Walking a nanobody across the surface of a flavin-dependent oxidoreductase, one trial at a time

Our target was an LLM class flavin-dependent oxidoreductase from Actinomycetes, possibly just one domain of it. The binder was a nanobody, a single antibody domain that reaches its target mainly through three loops, CDR1, CDR2 and CDR3. Residues in both chains are numbered straight along the sequences shown.

The target chain: MTPGTVLDAVRAYREAFRPSEVLSEPYVLVSADVVVAADDETARRLASPYGRWVLSIRSGHGAIPFPSPDEAAAHRWTDQERELVADRVSTQFAGVPEAVAEKLGALRRATDADELLITTITHRHADRVRSYELLARAWEKQDW

The starting nanobody: EVQLVESGGGLVQAGGSLRLSCVASGITVSENFLAWYRQPPGNERDWVATIWGSFIRYADSVKGRFTVSRDNAKNTLYLQMNSLEPEDTATYYCWDLKTDIWGQGTLVTVSS

How did the starting design sit? We could not say: the model gave it no placement we could trust, so its contacts could not be read. Everything that follows, structures and outcomes alike, was computed rather than measured, and real binding may differ. Each trial altered the working design, meaning the best one so far, and was judged against it.

1. The first trial was L97Y, a substitution in CDR3 that exchanged a greasy leucine for a larger aromatic ring carrying a hydroxyl. It was predicted to leave the nanobody's hold on the target looser than in the working design. Neither version settled into a reliable position, so no contacts are available to explain the result. The working design kept L97.

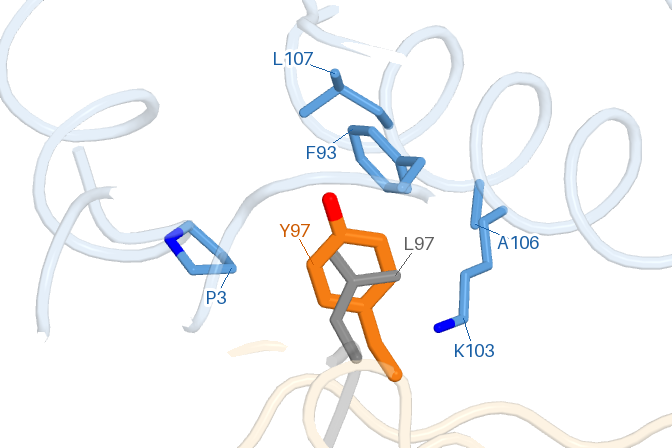
Close-up of L97Y, with the old side chain in gray, the new one in orange, and target residues P3, F93, K103, A106 and L107 in blue. The close-ups each come from a single predicted structure, whose polar contacts are dashed; the description keeps to bonds found in a majority of the models.

2. Next came E31M, in CDR1, replacing a negatively charged side chain with a flexible, uncharged one. The variant was scored against the working design, and its predicted binding was judged better. The starting glutamate had no readable contacts, but M31 did: it lay against the target's E83 and A86, while its backbone hydrogen-bonded to the target's S90. A likely reason is charge, since a glutamate here would have faced the acidic E83. E31M was carried forward.

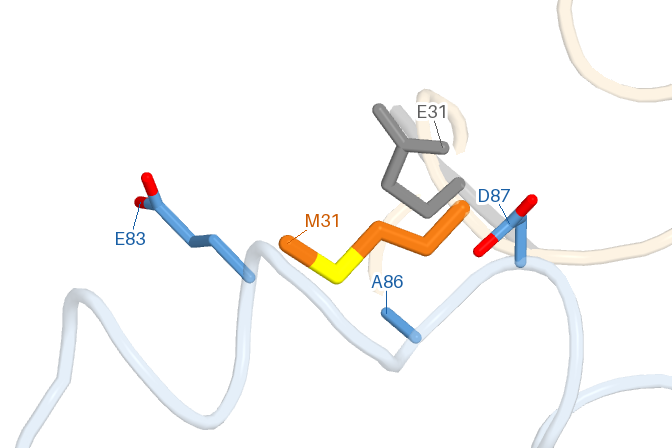
Close-up of E31M, with target residues E83, A86 and D87.

3. The third trial returned to CDR3 with L97P. The flag on this substitution was a large predicted loss of affinity. In the working design, now confidently placed, L97 nestled against the target's F93 and L107, and its backbone hydrogen-bonded to K103. With P97 the model lost its confidence in the placement altogether. Proline stiffens the chain and has no backbone N–H, which probably suits this position badly, because the backbone itself was in use. L97 stayed.

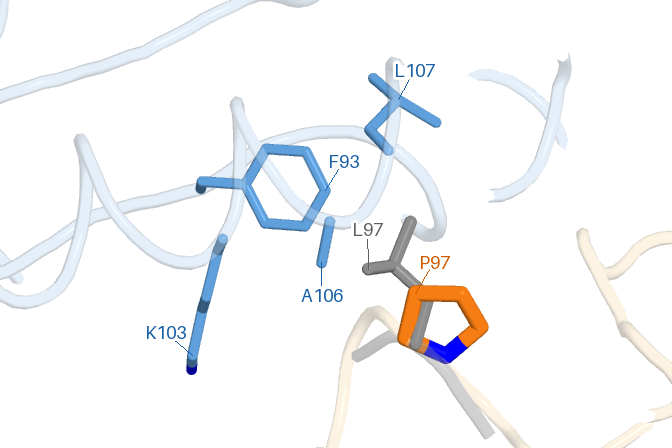
Close-up of L97P, with target residues F93, K103, A106 and L107.

4. The fourth trial was F33P, in CDR1. This variant was predicted to bind the target much worse than the working design. F33 had been a broad aromatic contact, touching the target's T91, L107, A110 and T111. After the change, no dependable placement remained. Proline offers far less surface than phenylalanine and constrains the loop, and either could plausibly have contributed. The working design kept F33.

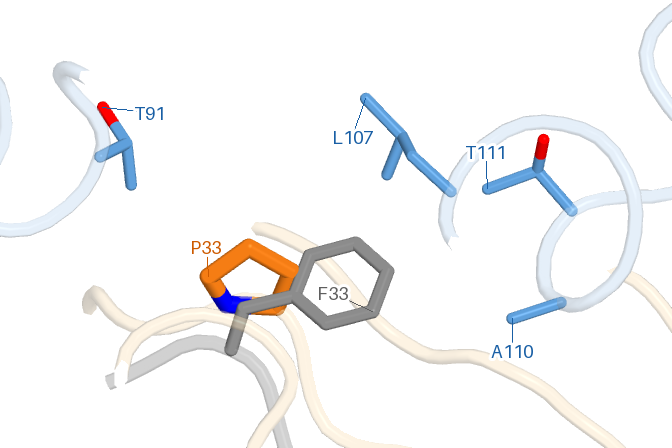
Close-up of F33P, with target residues T91, L107, A110 and T111.

5. The same position was then given a leucine: F33L. It was predicted to make the nanobody's hold tighter than in the working design. Yet L33 itself touched less than F33 had, only grazing the target's L107, A110 and T111. The gains lay nearby in CDR2, where T50 now met A110 and W52 met V30 and T111. Against that, M31 lost E83 and the framework residue W47 lost T111. Perhaps the smaller leucine made room for its neighbors to come closer. F33L joined the working design.

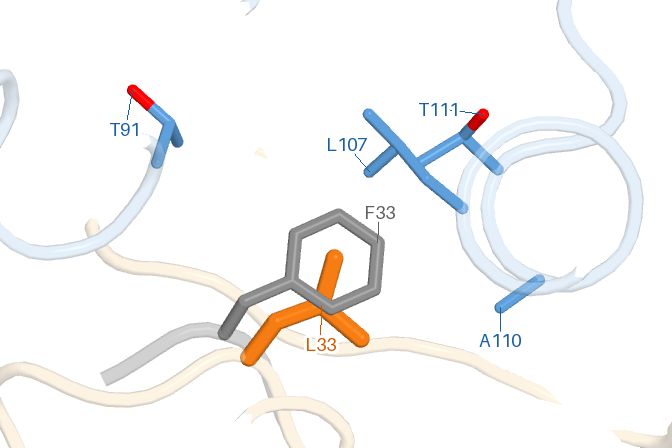
Close-up of F33L, with target residues T91, L107, A110 and T111.

6. The sixth trial made two substitutions together, G53I + L97Y, one in CDR2 and one in CDR3. The pair was scored against the working design, and its predicted binding was judged far better. G53 had made no steady contact; I53 rested against the target's D87. At 97, leucine had touched F93, K103, A106 and L107. Tyrosine gave up F93, gained T91, and kept both the other three and the backbone hydrogen bond to K103. Its side chain added a second hydrogen bond, to the backbone of K103. M31 also regained E83, though T50 lost A110, W52 lost T111 and K98 lost its backbone bond to K103. Tyrosine combines greasy surface with a polar hydroxyl, which may suit this mixed patch, but this trial could not divide the credit. Both changes were carried forward.

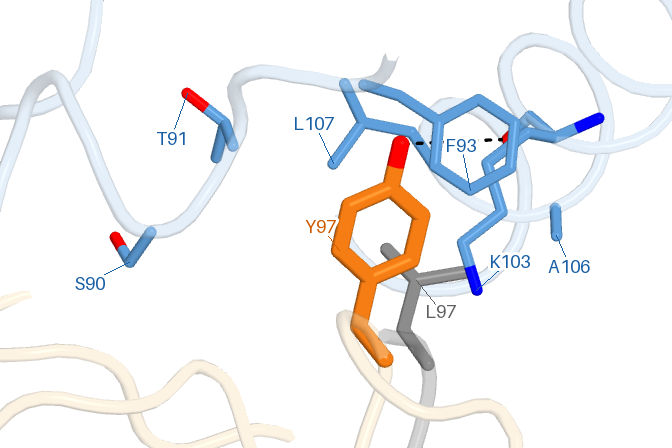
Close-up of L97Y from the paired variant, with target residues S90, T91, F93, K103, A106 and L107.

7. The seventh trial was Y97L, which restored leucine at 97 while leaving I53 in place. The flag was a predicted loss of affinity. Leucine recovered F93 and kept the backbone bond to K103, but lost T91 and the side-chain hydrogen bond. In CDR2, W52 let go of V30, F55 moved from V28 to V10, and R57 touched D112. Leucine has no hydroxyl, which could account for part of the drop. This trial isolated position 97: with I53 present, tyrosine was the favored residue. Y97 stayed.

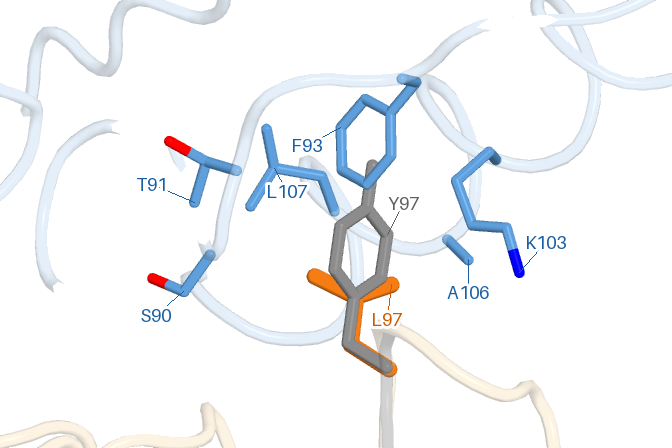
Close-up of Y97L, with target residues S90, T91, F93, K103, A106 and L107.

8. The eighth trial paired two CDR2 substitutions, T50N + F55V. The variant was predicted to bind the target much worse than the working design, and in a different pose. T50's side chain had hydrogen-bonded to the backbone of the target's A110; N50 bonded to R109 instead. F55 had covered V28 and T111, whereas V55 only brushed A110. Valine's smaller surface may have cost some of that cover, but the two effects cannot be separated. Neither change was kept.

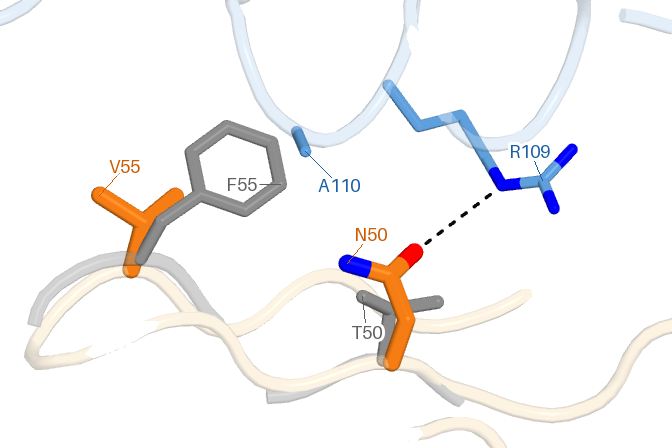
Close-up of T50N + F55V, with the old binder laid onto the new pose and target residues R109 and A110 drawn.

9. W52Q + S54V followed, again in CDR2. The pair was predicted to leave the nanobody's hold far looser. W52 had lain against the target's V30, D87 and T91 and hydrogen-bonded to S90. Q52 kept the bond to S90 and added one to the backbone of D87, but the contacts with V30 and T91 were gone. Position 54 made no steady contact before or after, and F55 lost V28. The likeliest reading is that extra polar bonding did not make up for the missing aromatic surface. The working design was unchanged.

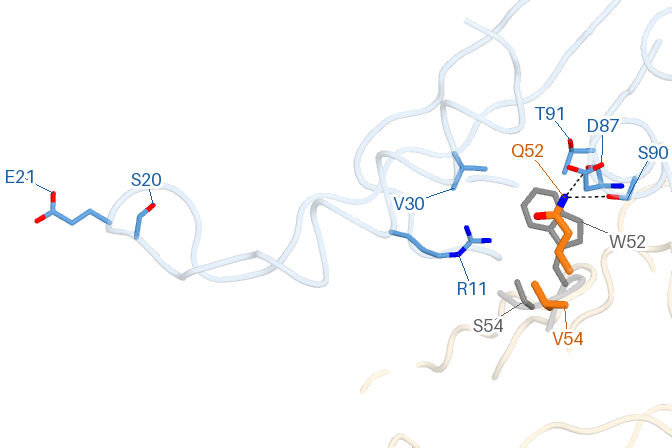
Close-up of W52Q + S54V, with target residues R11, S20, E21, V30, D87, S90 and T91.

10. The tenth trial, W52H + S54F, tried a different pair at the same two positions. Scored against the working design, its predicted binding was judged far worse. The model no longer gave a trustworthy placement, so the new contacts cannot be read. Histidine is aromatic but much smaller than tryptophan, and may not cover the same ground; what F54 contributed is unknown. W52 and S54 remained.

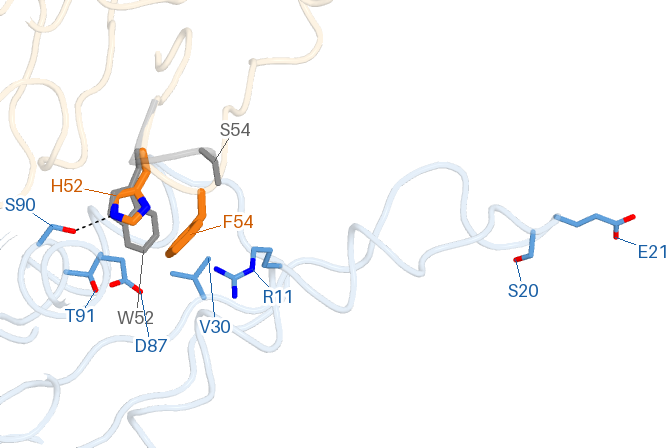
Close-up of W52H + S54F, with target residues R11, S20, E21, V30, D87, S90 and T91.

11. Back in CDR3, the eleventh trial was Y97R. The flag was a large predicted loss of affinity. Y97 had been touching the target's T91, K103, A106 and L107, with hydrogen bonds to K103 from both its backbone and its side chain. The arginine variant had no reliable placement. Arginine is positively charged, as is K103, so repulsion is a reasonable suspicion. Y97 was retained.

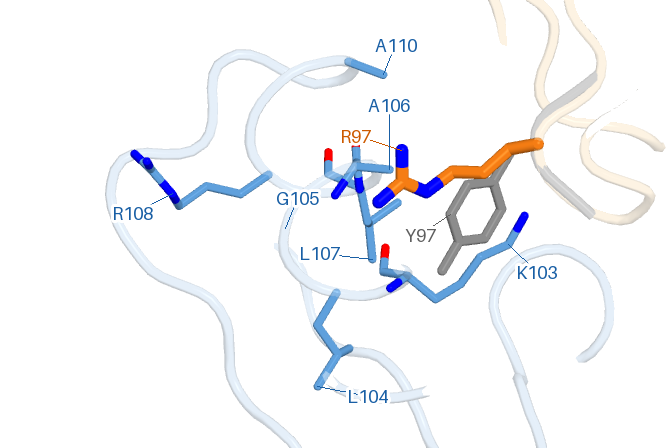
Close-up of Y97R, with the variant laid onto the earlier design's pose and target residues K103, L104, G105, A106, L107, R108 and A110 drawn.

12. The twelfth trial was Y97T, which kept a hydroxyl but removed the ring. This variant was predicted to bind the target much worse. Once more the confident placement disappeared, and the tyrosine's contacts with it. Threonine is probably too small to fill the space, which suggests that a hydroxyl alone is not enough here. The working design stood.

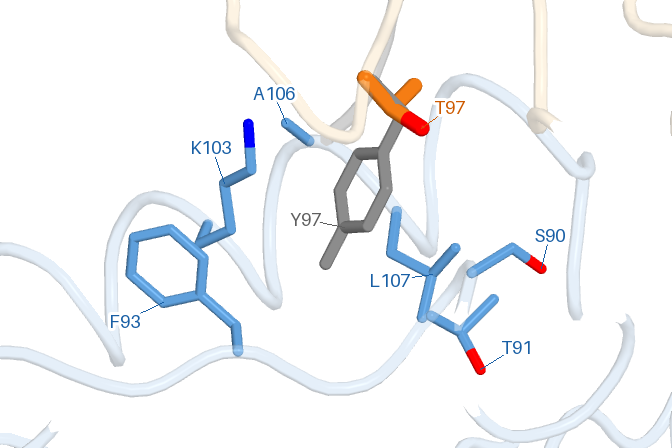
Close-up of Y97T, with the variant laid onto the earlier design's pose and target residues S90, T91, F93, K103, A106 and L107 drawn.

13. T50I + Y97H joined a CDR2 substitution to a CDR3 one. It was predicted to leave the binder's hold far looser than in the working design. T50's side-chain bond to the backbone of A110 and Y97's whole set of contacts could no longer be seen in any dependable pose. Isoleucine has no polar group with which to replace threonine's bond, which may be part of the story, but the blame cannot be divided. Both original residues stayed.

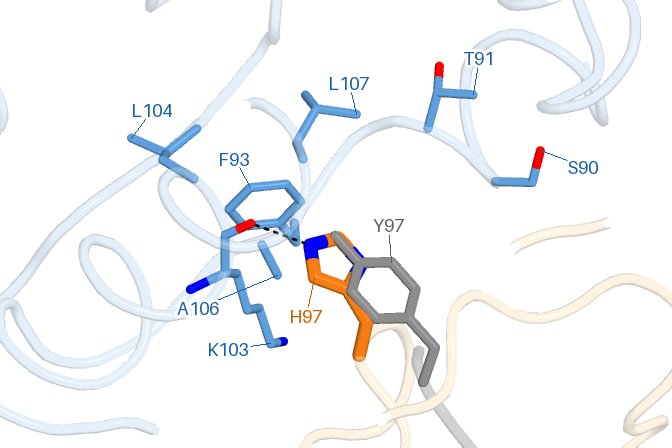
Close-up of Y97H from the paired variant, with target residues S90, T91, F93, K103, L104, A106 and L107.

14. The fourteenth trial was R57Y, at the far end of CDR2. Its predicted binding was judged about equivalent to the working design's. R57 had formed a salt bridge with the target's D112; Y57 lay against R14 and T111 instead. Nearby, K63 gained a salt bridge with E25, but D60 came close to two acidic residues, E25 and D112, and F55 lost V28 and T111. Gains and losses may simply have cancelled out. R57 was kept.

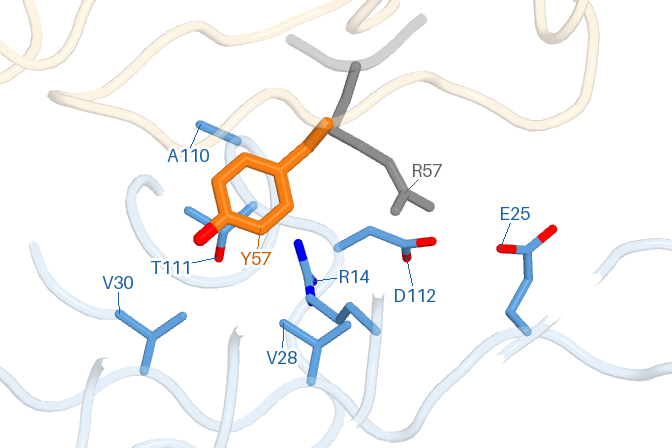
Close-up of R57Y, with target residues R14, E25, V28, V30, A110, T111 and D112.

15. The fifteenth trial combined M31L in CDR1 with F55N in CDR2. The flag on M31L + F55N was a predicted gain in affinity. L31 touched the same three target residues as M31: R82, E83 and A86. N55 made no steady contact, where F55 had covered V28 and T111. Elsewhere, T50 gained A110 and W52 gained T111, while W52 gave up S90 and T91. These contacts do not clearly explain the gain, nor show which substitution brought it. Both entered the working design.

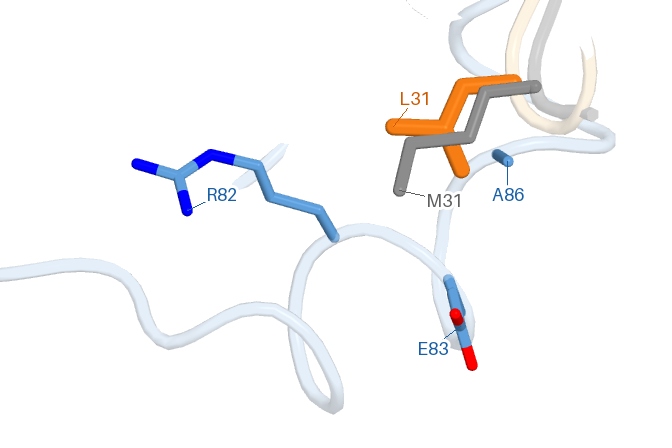
Close-up of M31L from the paired variant, with target residues R82, E83 and A86.

16. The sixteenth trial was I53L, a swap between two greasy side chains of equal size but different branching. The variant was predicted to bind the target worse. Both residues touched the same pair, A86 and D87, so the contacts do not explain the drop. I53 stayed.

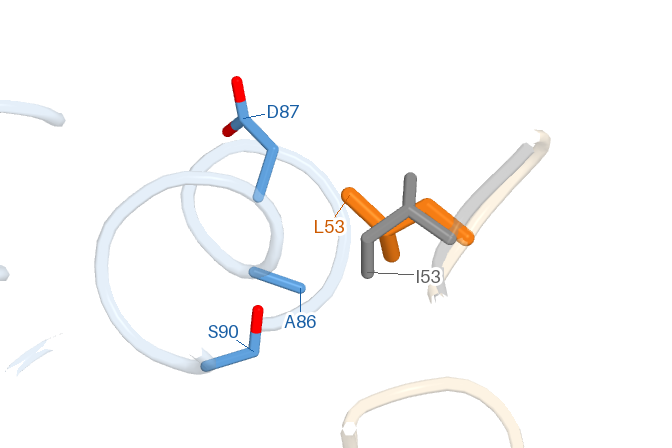
Close-up of I53L, with target residues A86, D87 and S90.

17. The seventeenth trial was I53K + Y97L. It was predicted to leave the nanobody's hold far looser, and the pose shifted. K53 made no steady contact, even with the acidic D87 in the area. L97 gained F93 but lost T91 and both hydrogen bonds to K103. L33 picked up A110 and K98 picked up S90 and a backbone bond to K103, yet L31 lost R82 and E83, and W47 lost its bond to the backbone of A110. Losing greasy surface at 53 and the hydroxyl at 97 may both have mattered. Neither change was adopted.

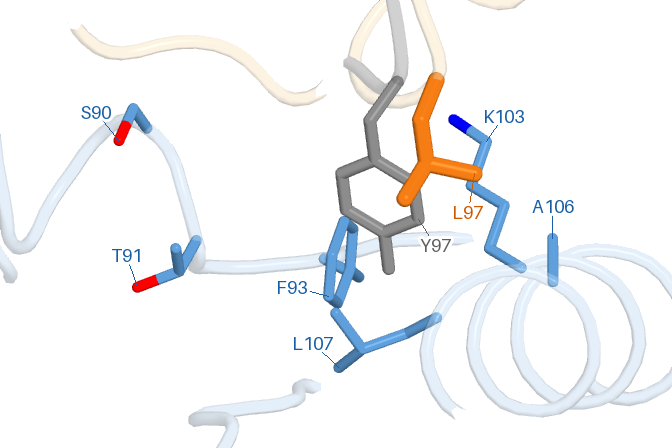
Close-up of Y97L from the paired variant, with target residues S90, T91, F93, K103, A106 and L107.

That was the last trial, so the best design overall was the one carried out of trial 15. Relative to the start it holds E31L, F33L, G53I, F55N and L97Y, and it was predicted to bind far better.

The final nanobody: EVQLVESGGGLVQAGGSLRLSCVASGITVSLNLLAWYRQPPGNERDWVATIWISNIRYADSVKGRFTVSRDNAKNTLYLQMNSLEPEDTATYYCWDYKTDIWGQGTLVTVSS

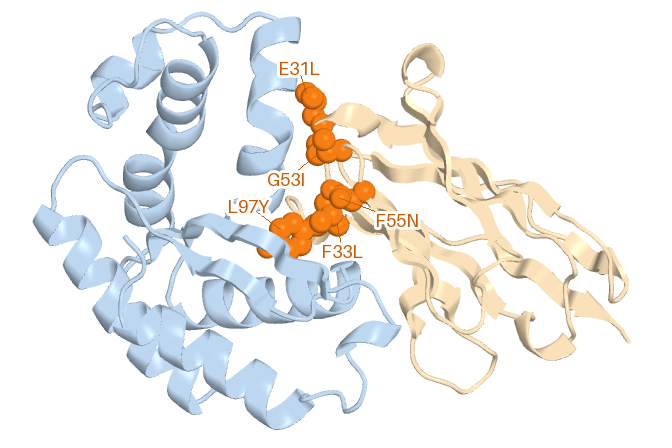
The whole final complex, with the target in pale blue, the binder in pale orange, and the side chains that differ from the start as orange spheres.

So what does this target seem to want from a binder? The predictions favor a largely greasy surface with a few well-placed polar groups. In CDR1, position 31 calls for an uncharged, greasy side chain beside R82, E83 and A86, and position 33 favors leucine over phenylalanine. In CDR2, W52 appears to need its broad aromatic surface, although both replacements came with a change at 54. T50 serves through its bond to the backbone of A110, though it too was only tested in pairs. At 53, isoleucine is preferred to leucine, and lysine looks unpromising. Position 57 tolerates arginine or tyrosine, and 55 remains unsettled, since it changed only alongside other residues.

In CDR3, Y97 is the clearest anchor, with both a ring and a hydroxyl at work near K103. Leucine, arginine and threonine each did worse there in the later design, although tyrosine had not helped the original one, so its value seems to depend on its surroundings. As for what to avoid, the predictions weigh against proline at 33 or 97, a positive charge at 97, and an acidic residue at 31.